# Substitutions at an antibody interface with a DUF1858 protein

The starting design was an antibody Fv modelled against a DUF1858 domain-containing protein from Katanobacteria.

Target sequence: MKKKPFVKITKDVNLADLVFKYPDVAEVLLDYGLHCVSCIASGFDTLGIGAKMHGMSDSEIDEMMGRVNEFIEYGE

Starting design: VH: EVQLVESGGDLVKPGGSLKLSCAASGFTSDYDLMSWVRQTPDKRLEWVATIDDSGSSIYYPDTVKGRFTISRDNAKNTLYLQMSSLKSEDTAMYYCTRLGDSPIVPILAMEYWGQGTSVTVSS VL: NIMMTQSPSSLAVSAGEKVTMNCKSSQSLLNDYRGKYVLAWYQQKPGQSPKLLIYWASTRYSGVPDRFTGSGSGTDFTLTISSVQTEDLAVYYCHQGASFPSITFGGGTKLEIK

A model of the two together, with the target as the first chain:
Amino acid sequence: MKKKPFVKITKDVNLADLVFKYPDVAEVLLDYGLHCVSCIASGFDTLGIGAKMHGMSDSEIDEMMGRVNEFIEYGE
Amino acid sequence: EVQLVESGGDLVKPGGSLKLSCAASGFTSDYDLMSWVRQTPDKRLEWVATIDDSGSSIYYPDTVKGRFTISRDNAKNTLYLQMSSLKSEDTAMYYCTRLGDSPIVPILAMEYWGQGTSVTVSS
Amino acid sequence: NIMMTQSPSSLAVSAGEKVTMNCKSSQSLLNDYRGKYVLAWYQQKPGQSPKLLIYWASTRYSGVPDRFTGSGSGTDFTLTISSVQTEDLAVYYCHQGASFPSITFGGGTKLEIK
């Protein structure tokens, strides 16, 4: 299963763009209590800001980013 | 240790422009949020602008939107506030602040404050 | 926008007395993820910049003496100084971060020592 060249997703990714390109990432975010529709509706620009304002620590955000990138890398 | 030092405050006429700087040191996190907060002569504190660590997210209240621009130069560890179309209401002490960060527990409050730089807008 | 109202605007007490000051928000400051309120208190001594005293409504910042206690929930919050010291002369501000990026401060309570 060959996918497009993978560039790691950082916390600075636009949240709406991320979910549009990788819709199933929304399930990974939900494991952290991030409801993508609510975050987008609240006007948060990036995944990192949404997570921080949701109350996640820096280490929790780092863990979440690791899971997001792992999910995308495996082509799902 | 985080240190914040503001500079660039001055006396300017209405309609004028001014650029404030904040030299920052001791950054320990990639998730920092930096802000400008001003204190008006009546001692009220007002939020002015916020920028994230990468500059990807920038926020302003309506009172300054379109007149003020926050920016940062991470190579120089410096935060800026470009102010234009200045009004007498912009007279204040301008503080550079940083949201508290912790790898374990978020603070979600302004943990660090500079000593301020004074801006006076007067004819 | 969340409005923050502080009371009283000023008060004067003798050293050793108990002081209570209040902060009220127009909306709940609850953060659902942490189950705590995004409310902070700052102390600004004459000629100084503000300093963080309390965050998450009731957590003392590092180095803050035990005589400072934050309490409250929902929309109603209190800063209590159990035995005021002369160095506590300051203006105290509350601050909400629950509706970030919108940041709102109360108008301040000025504490004077007789």

Residues are numbered sequentially along each chain, not by an antibody scheme. Heavy CDR-H1 lay against target Ile49, Lys52 and the helix bearing Asp58 and Asp62, while CDR-H2 faced target Lys11 and Asp12. Heavy CDR-H3 and light CDR-L1 converged on the target loop from Gly55 to Ser57. All structures were computed, and the effect of each substitution was inferred from those predictions rather than measured.

## 1. Heavy S29R/light N31T

Heavy Ser29 hydrogen-bonded to target Asp58, and light Asn31 to the backbone of target His54. With both replaced, the antibody was predicted to bind far more loosely than the starting design, which remained the working design. No reliable pose emerged, so neither substitution could be singled out.

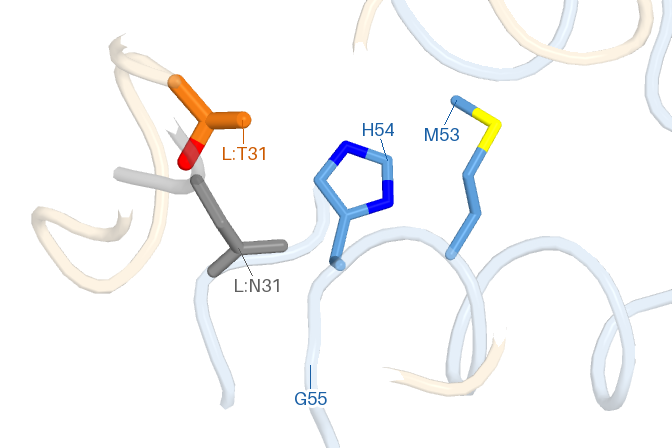
Light N31T beside target Met53, His54 and Gly55, with the old side chain gray, the new one orange and target residues blue. The close-ups each come from a single predicted structure, whose polar contacts are dashed; the text goes by what most predictions agree on, which may be fewer bonds.

## 2. Heavy L33W

Heavy Leu33 rested against target Ile49 and Lys52. When tryptophan was tested, it came out far behind the working design in predicted binding. The antibody could not be placed with confidence, perhaps because the indole was too large for the space.

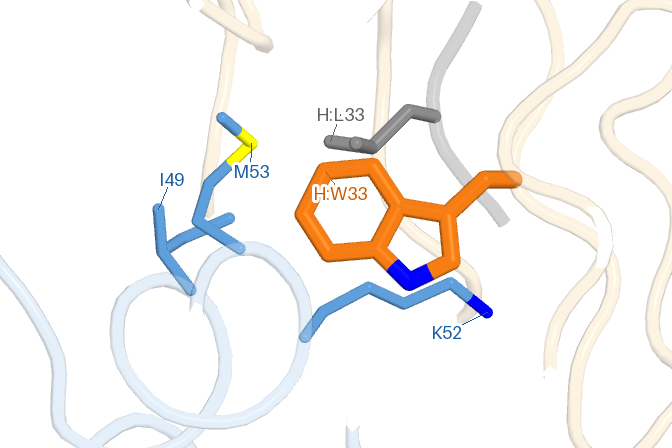
Heavy L33W beside target Ile49, Lys52 and Met53.

## 3. Heavy D53S/P103Y

Heavy Asp53 formed a salt bridge with target Lys11 but lay near the like-charged Asp12; heavy Pro103 made a backbone hydrogen bond to target Ser59. With both substitutions, the complex was predicted to be more stable, and they were carried forward.

Heavy Ser53 hydrogen-bonded to target Lys11, while heavy Tyr103 lay against target Asp58 and Ser59 and bonded to them backbone to backbone. Reduced repulsion, broader contact or both may have helped.

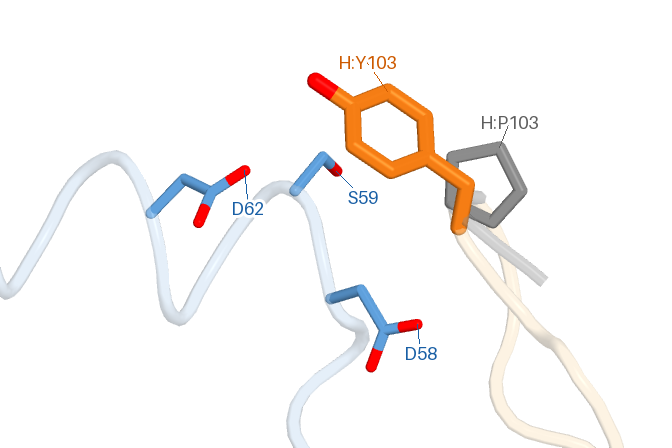
Heavy P103Y beside target Asp58, Ser59 and Asp62.

## 4. Heavy G100R/light Y33D

Heavy Gly100 only grazed target Lys52, whereas light Tyr33 covered target His54 to Met56 and hydrogen-bonded to Glu60. In short, the prediction was much worse binding. No dependable pose was found, but charge offers an explanation: arginine would have approached target Lys52, and aspartate target Glu60.

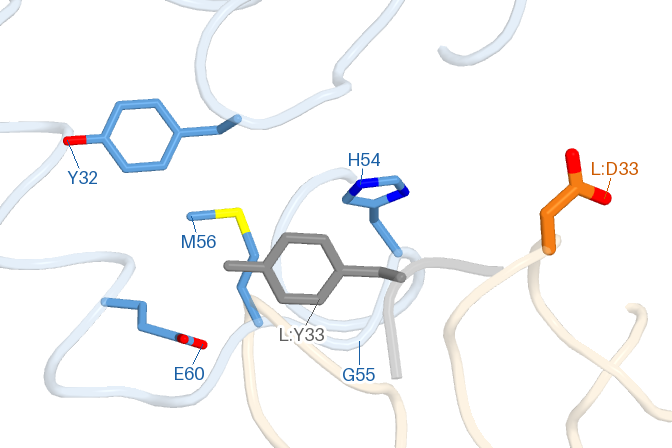
Light Y33D, laid onto the earlier pose, beside target Tyr32, His54, Met56 and Glu60.

## 5. Heavy P106N

Heavy Pro106 sat against target Met56 and Ser57. Under P106N, predicted affinity rose, and the substitution joined the working design.

The asparagine lay along target Gly55 to Ser57 and hydrogen-bonded to the backbone of target Lys52 and Met56. An amide can donate hydrogen bonds where proline cannot, which probably outweighed the backbone bonds given up by heavy Tyr103.

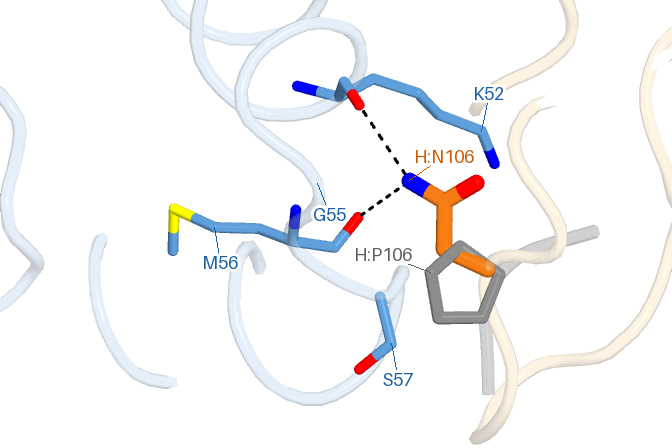
Heavy P106N beside target Lys52, Gly55, Met56 and Ser57.

## 6. Heavy S29R/S57P

Heavy Ser29 bonded to target Asp58, and heavy Ser57 touched target Ile49. For this pair, the direction of predicted binding was downward.

The arginine merely brushed target Asp58, forming no salt bridge, and the proline made no lasting contact. Either loss could have accounted for the decline.

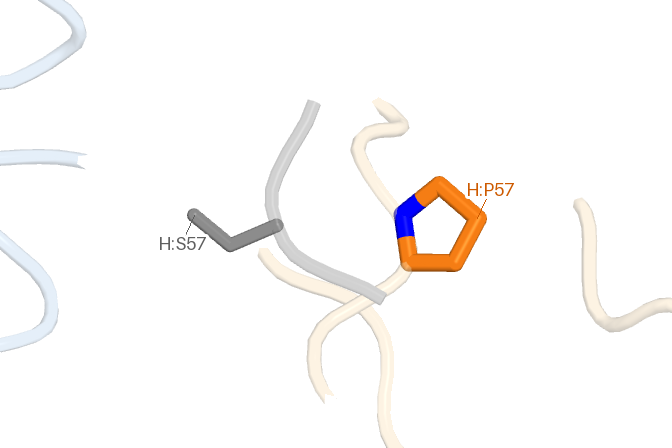
Heavy S57P, with the old binder laid onto the new pose and no target residue close enough to draw.

## 7. Heavy S29D/L33E

Heavy Ser29 still bonded to target Asp58, and heavy Leu33 met target Ile49. Making both acidic gave a looser predicted binder than the working design.

Heavy Glu33 gained a salt bridge with target Lys52, but heavy Asp29 disengaged, and heavy Tyr31 lost contacts with target Lys11, Ile61 and Asp62. Repulsion from target Asp58 may have disturbed the loop.

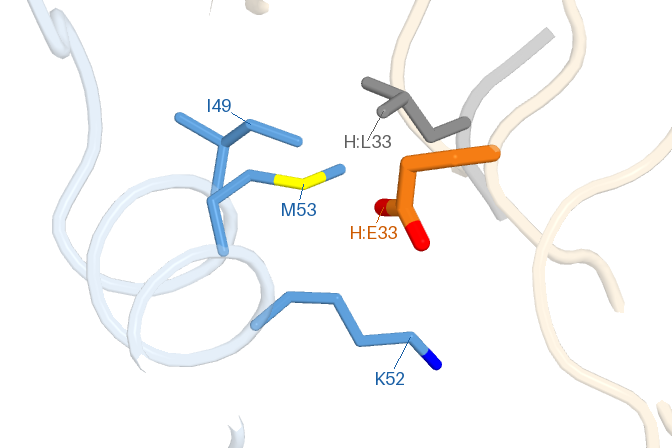
Heavy L33E beside target Ile49, Lys52 and Met53.

## 8. Light Y33P

Light Tyr33 contacted target Tyr32, His54 to Met56, and Glu60. Proline came out far behind the working design in the prediction, with no trustworthy pose. It probably sacrificed much of that contact and may also have distorted CDR-L1.

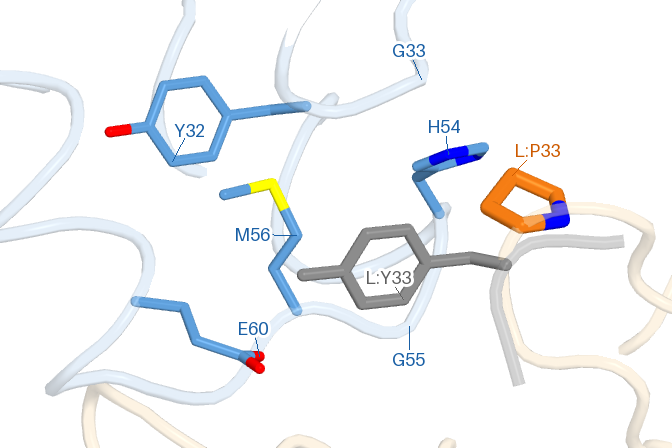
Light Y33P, laid onto the earlier pose, beside target Tyr32, His54, Met56 and Glu60.

## 9. Heavy L99I/L108F

Heavy Leu99 leaned on target Lys52, and heavy Leu108 on target Met53. Once the antibody acquired both substitutions, the modelled complex was far less stable. Its geometry was uncertain, but since both positions stayed hydrophobic, side-chain shape or bulk was a plausible cause.

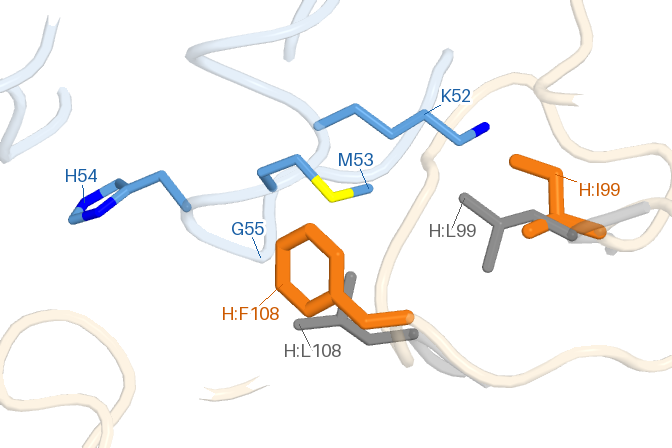
Heavy L99I/L108F, laid onto the earlier pose, beside target Lys52 to Gly55.

## 10. Heavy D52S/light Y33L/R34T

Heavy Asp52 lay near target Asp12, while light Tyr33 and Arg34 both engaged target Gly55 and Glu60. The computed verdict was much worse binding. No convincing pose remained, possibly because both partners of target Glu60 were removed together.

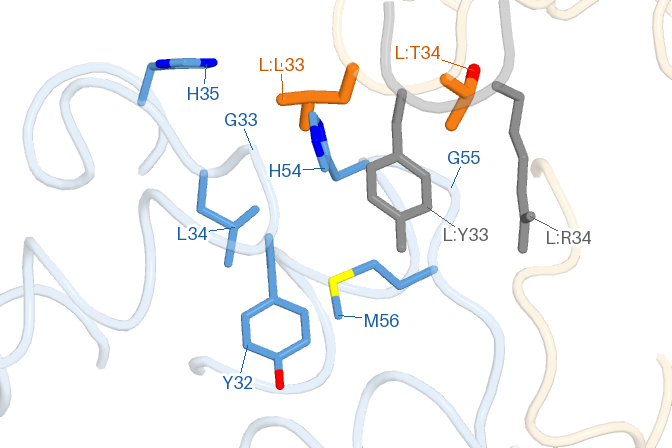
Light Y33L/R34T, laid onto the earlier pose, beside target Tyr32 to His35 and His54 to Met56.

## 11. Heavy L108M/light Y33L

Heavy Leu108 touched target Met53, and light Tyr33 spanned target Tyr32, His54 to Met56, and Glu60. Under these substitutions, predicted affinity held roughly steady, and the working design was left unchanged.

The methionine reached target Met53 and Gly55; the leucine kept target His54 to Met56 but lost Tyr32 and Glu60. The tyrosine's hydrogen bond thus seemed dispensable, at least with light Arg34 and heavy Met108 present.

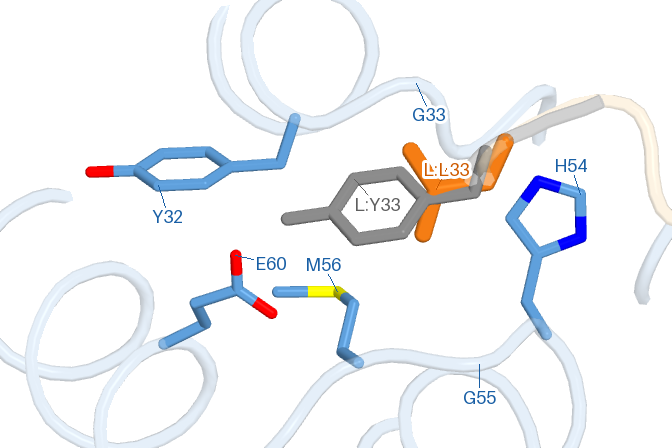
Light Y33L beside target Tyr32, His54, Met56 and Glu60.

## 12. Heavy D52N/S53D/light Y33R

Heavy Asp52 sat near target Asp12, heavy Ser53 bonded to target Lys11, and light Tyr33 to target Glu60. Predicted binding moved upward, and all three substitutions were kept, restoring the original heavy Asp53.

Heavy Asn52 removed one charge near target Asp12, although heavy Asp53 brought another back along with its salt bridge to target Lys11. Light Arg33 paired with target Glu60, which light Arg34 relinquished, and bonded to the backbone of target Tyr32. Better-placed charges probably helped, but the contributions could not be separated.

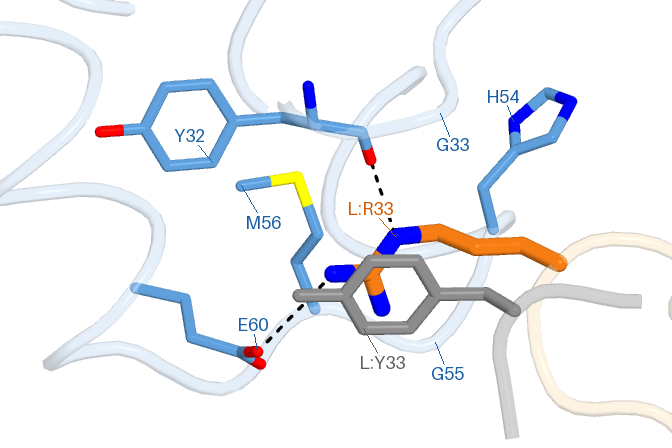
Light Y33R beside target Tyr32, His54, Met56 and Glu60.

## 13. Heavy Y31D

Heavy Tyr31 lay across target Lys11, Asp58 and Asp62, hydrogen-bonding to the last. The aspartate variant was predicted to bind more loosely than the working design.

It formed a salt bridge with target Lys11, which apparently did not compensate for losing the ring and placing a negative charge near target Asp58.

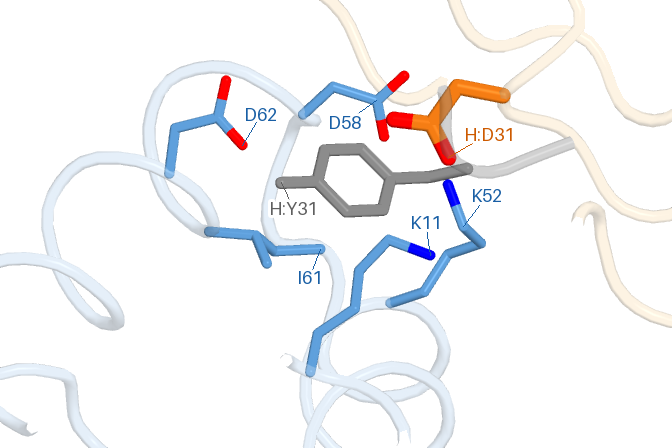
Heavy Y31D beside target Lys11, Asp58, Ile61 and Asp62.

## 14. Heavy Y103D/I104D/light R33Y

Heavy Tyr103 covered target Asp58, Ser59 and Asp62, heavy Ile104 skimmed target Ser57 and Ser59, and light Arg33 paired with target Glu60. This variant fell behind the working design in predicted binding.

Heavy Asp104 bonded to target Ser59, and light Tyr33 to target Glu60. Heavy Asp103 lost the aromatic packing and approached target Asp58, a likely liability, though the light-chain reversion may also have mattered.

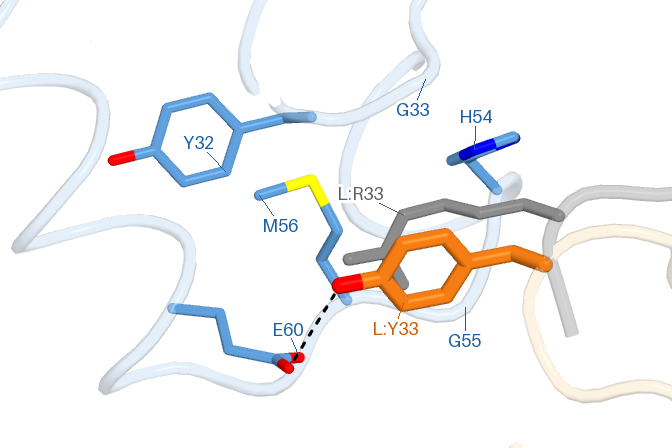
Light R33Y beside target Tyr32, His54, Met56 and Glu60.

## 15. Heavy L99D/I104D

Heavy Leu99 rested on target Lys52, and heavy Ile104 scarcely reached target Ser57 and Ser59. With aspartate at both positions, the complex was predicted to be more stable, and this became the working design.

Heavy Asp99 formed a salt bridge with target Lys52, and heavy Asp104 a hydrogen bond with target Ser59. Either or both may have suited these polar partners better than a hydrocarbon side chain.

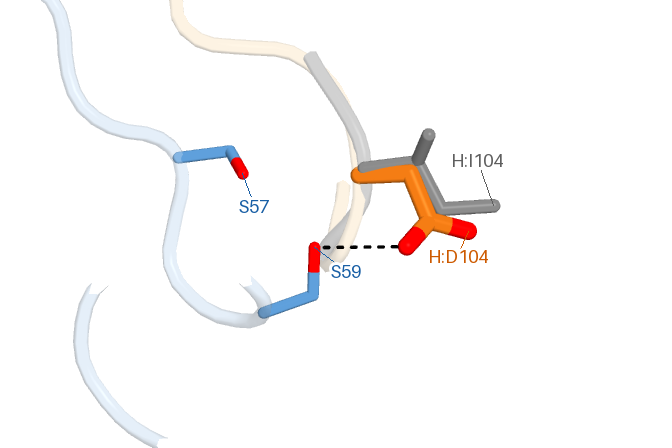
Heavy I104D beside target Ser57 and Ser59.

## 16. Heavy S57R

Heavy Ser57 hydrogen-bonded to target Asp45 and touched target Ile49. With arginine, the direction of predicted binding was sharply downward.

The new side chain formed a salt bridge with target Asp45 and lay against Thr46 and Ile49, while heavy Ser56 lost contact with target Asp12. These contacts did not explain so large a decline.

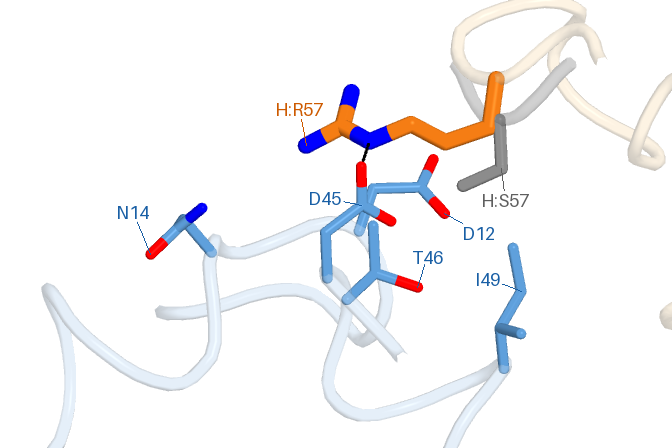
Heavy S57R beside target Asp12, Asp45, Thr46 and Ile49.

## 17. Heavy S56Y/N106M

Heavy Ser56 touched target Asp12, and heavy Asn106 bonded to the backbone of target Lys52 and Met56. Replacing both produced a far looser predicted binder with no settled pose. Methionine could not supply the amide's hydrogen bonds, and tyrosine may have crowded target Asp12.

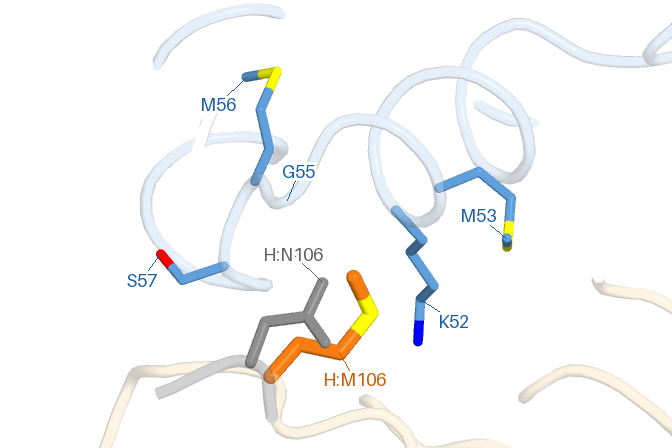
Heavy N106M beside target Lys52, Gly55, Met56 and Ser57.

## 18. Heavy D99Y/light R33H

Heavy Asp99 and light Arg33 formed salt bridges with target Lys52 and Glu60, respectively. When modelled, the variant came out behind the working design.

The tyrosine lay against target Met53, and the histidine hydrogen-bonded to target Glu60. Losing one or both salt bridges was the likely cost.

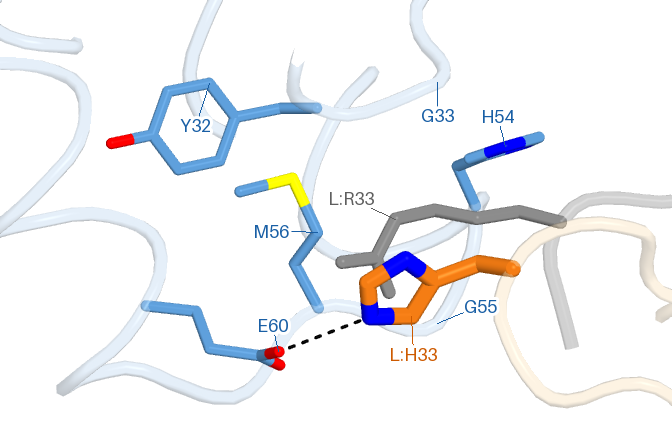
Light R33H beside target Tyr32, His54, Met56 and Glu60.

## The final design and the target's preferences

The best design came from trial 15. It carried heavy D52N/L99D/P103Y/I104D/P106N and light Y33R, and was predicted to bind far better than the starting design, with a confidently modelled interface.

Final design: VH: EVQLVESGGDLVKPGGSLKLSCAASGFTSDYDLMSWVRQTPDKRLEWVATINDSGSSIYYPDTVKGRFTISRDNAKNTLYLQMSSLKSEDTAMYYCTRDGDSYDVNILAMEYWGQGTSVTVSS VL: NIMMTQSPSSLAVSAGEKVTMNCKSSQSLLNDRRGKYVLAWYQQKPGQSPKLLIYWASTRYSGVPDRFTGSGSGTDFTLTISSVQTEDLAVYYCHQGASFPSITFGGGTKLEIK

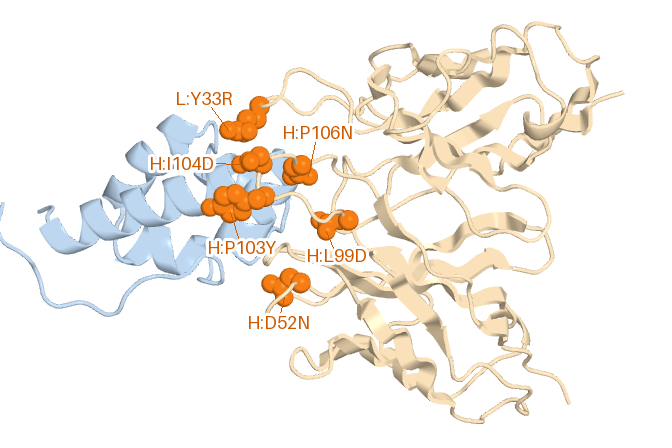
The final complex, with the target pale blue, the antibody pale orange and side chains that differ from the start as orange spheres.

The predictions favored asparagine at heavy 106, bonding to the target backbone, and tyrosine at heavy 31, against target Asp58 and Asp62. They also preferred the modestly sized heavy Leu33 and Ser57 to tryptophan and arginine, respectively. Each of these preferences was isolated by a single substitution.

Evidence from combined substitutions favored tyrosine at heavy 103 on the same acidic helix, aspartate at heavy 99 opposite target Lys52, and arginine at light 33 opposite target Glu60. Neutral heavy Asn52 near target Asp12, heavy Asp53 facing target Lys11 and heavy Asp104 facing target Ser59 also accompanied gains, while leucine or methionine appeared acceptable at heavy 108.

The predictions argued against acids near target Asp58, proline at light 33 and, less directly, leaving target Glu60 without a partner. A new salt bridge was not sufficient in itself: those made from heavy 31, 33 and 57 all came with weaker predicted binding.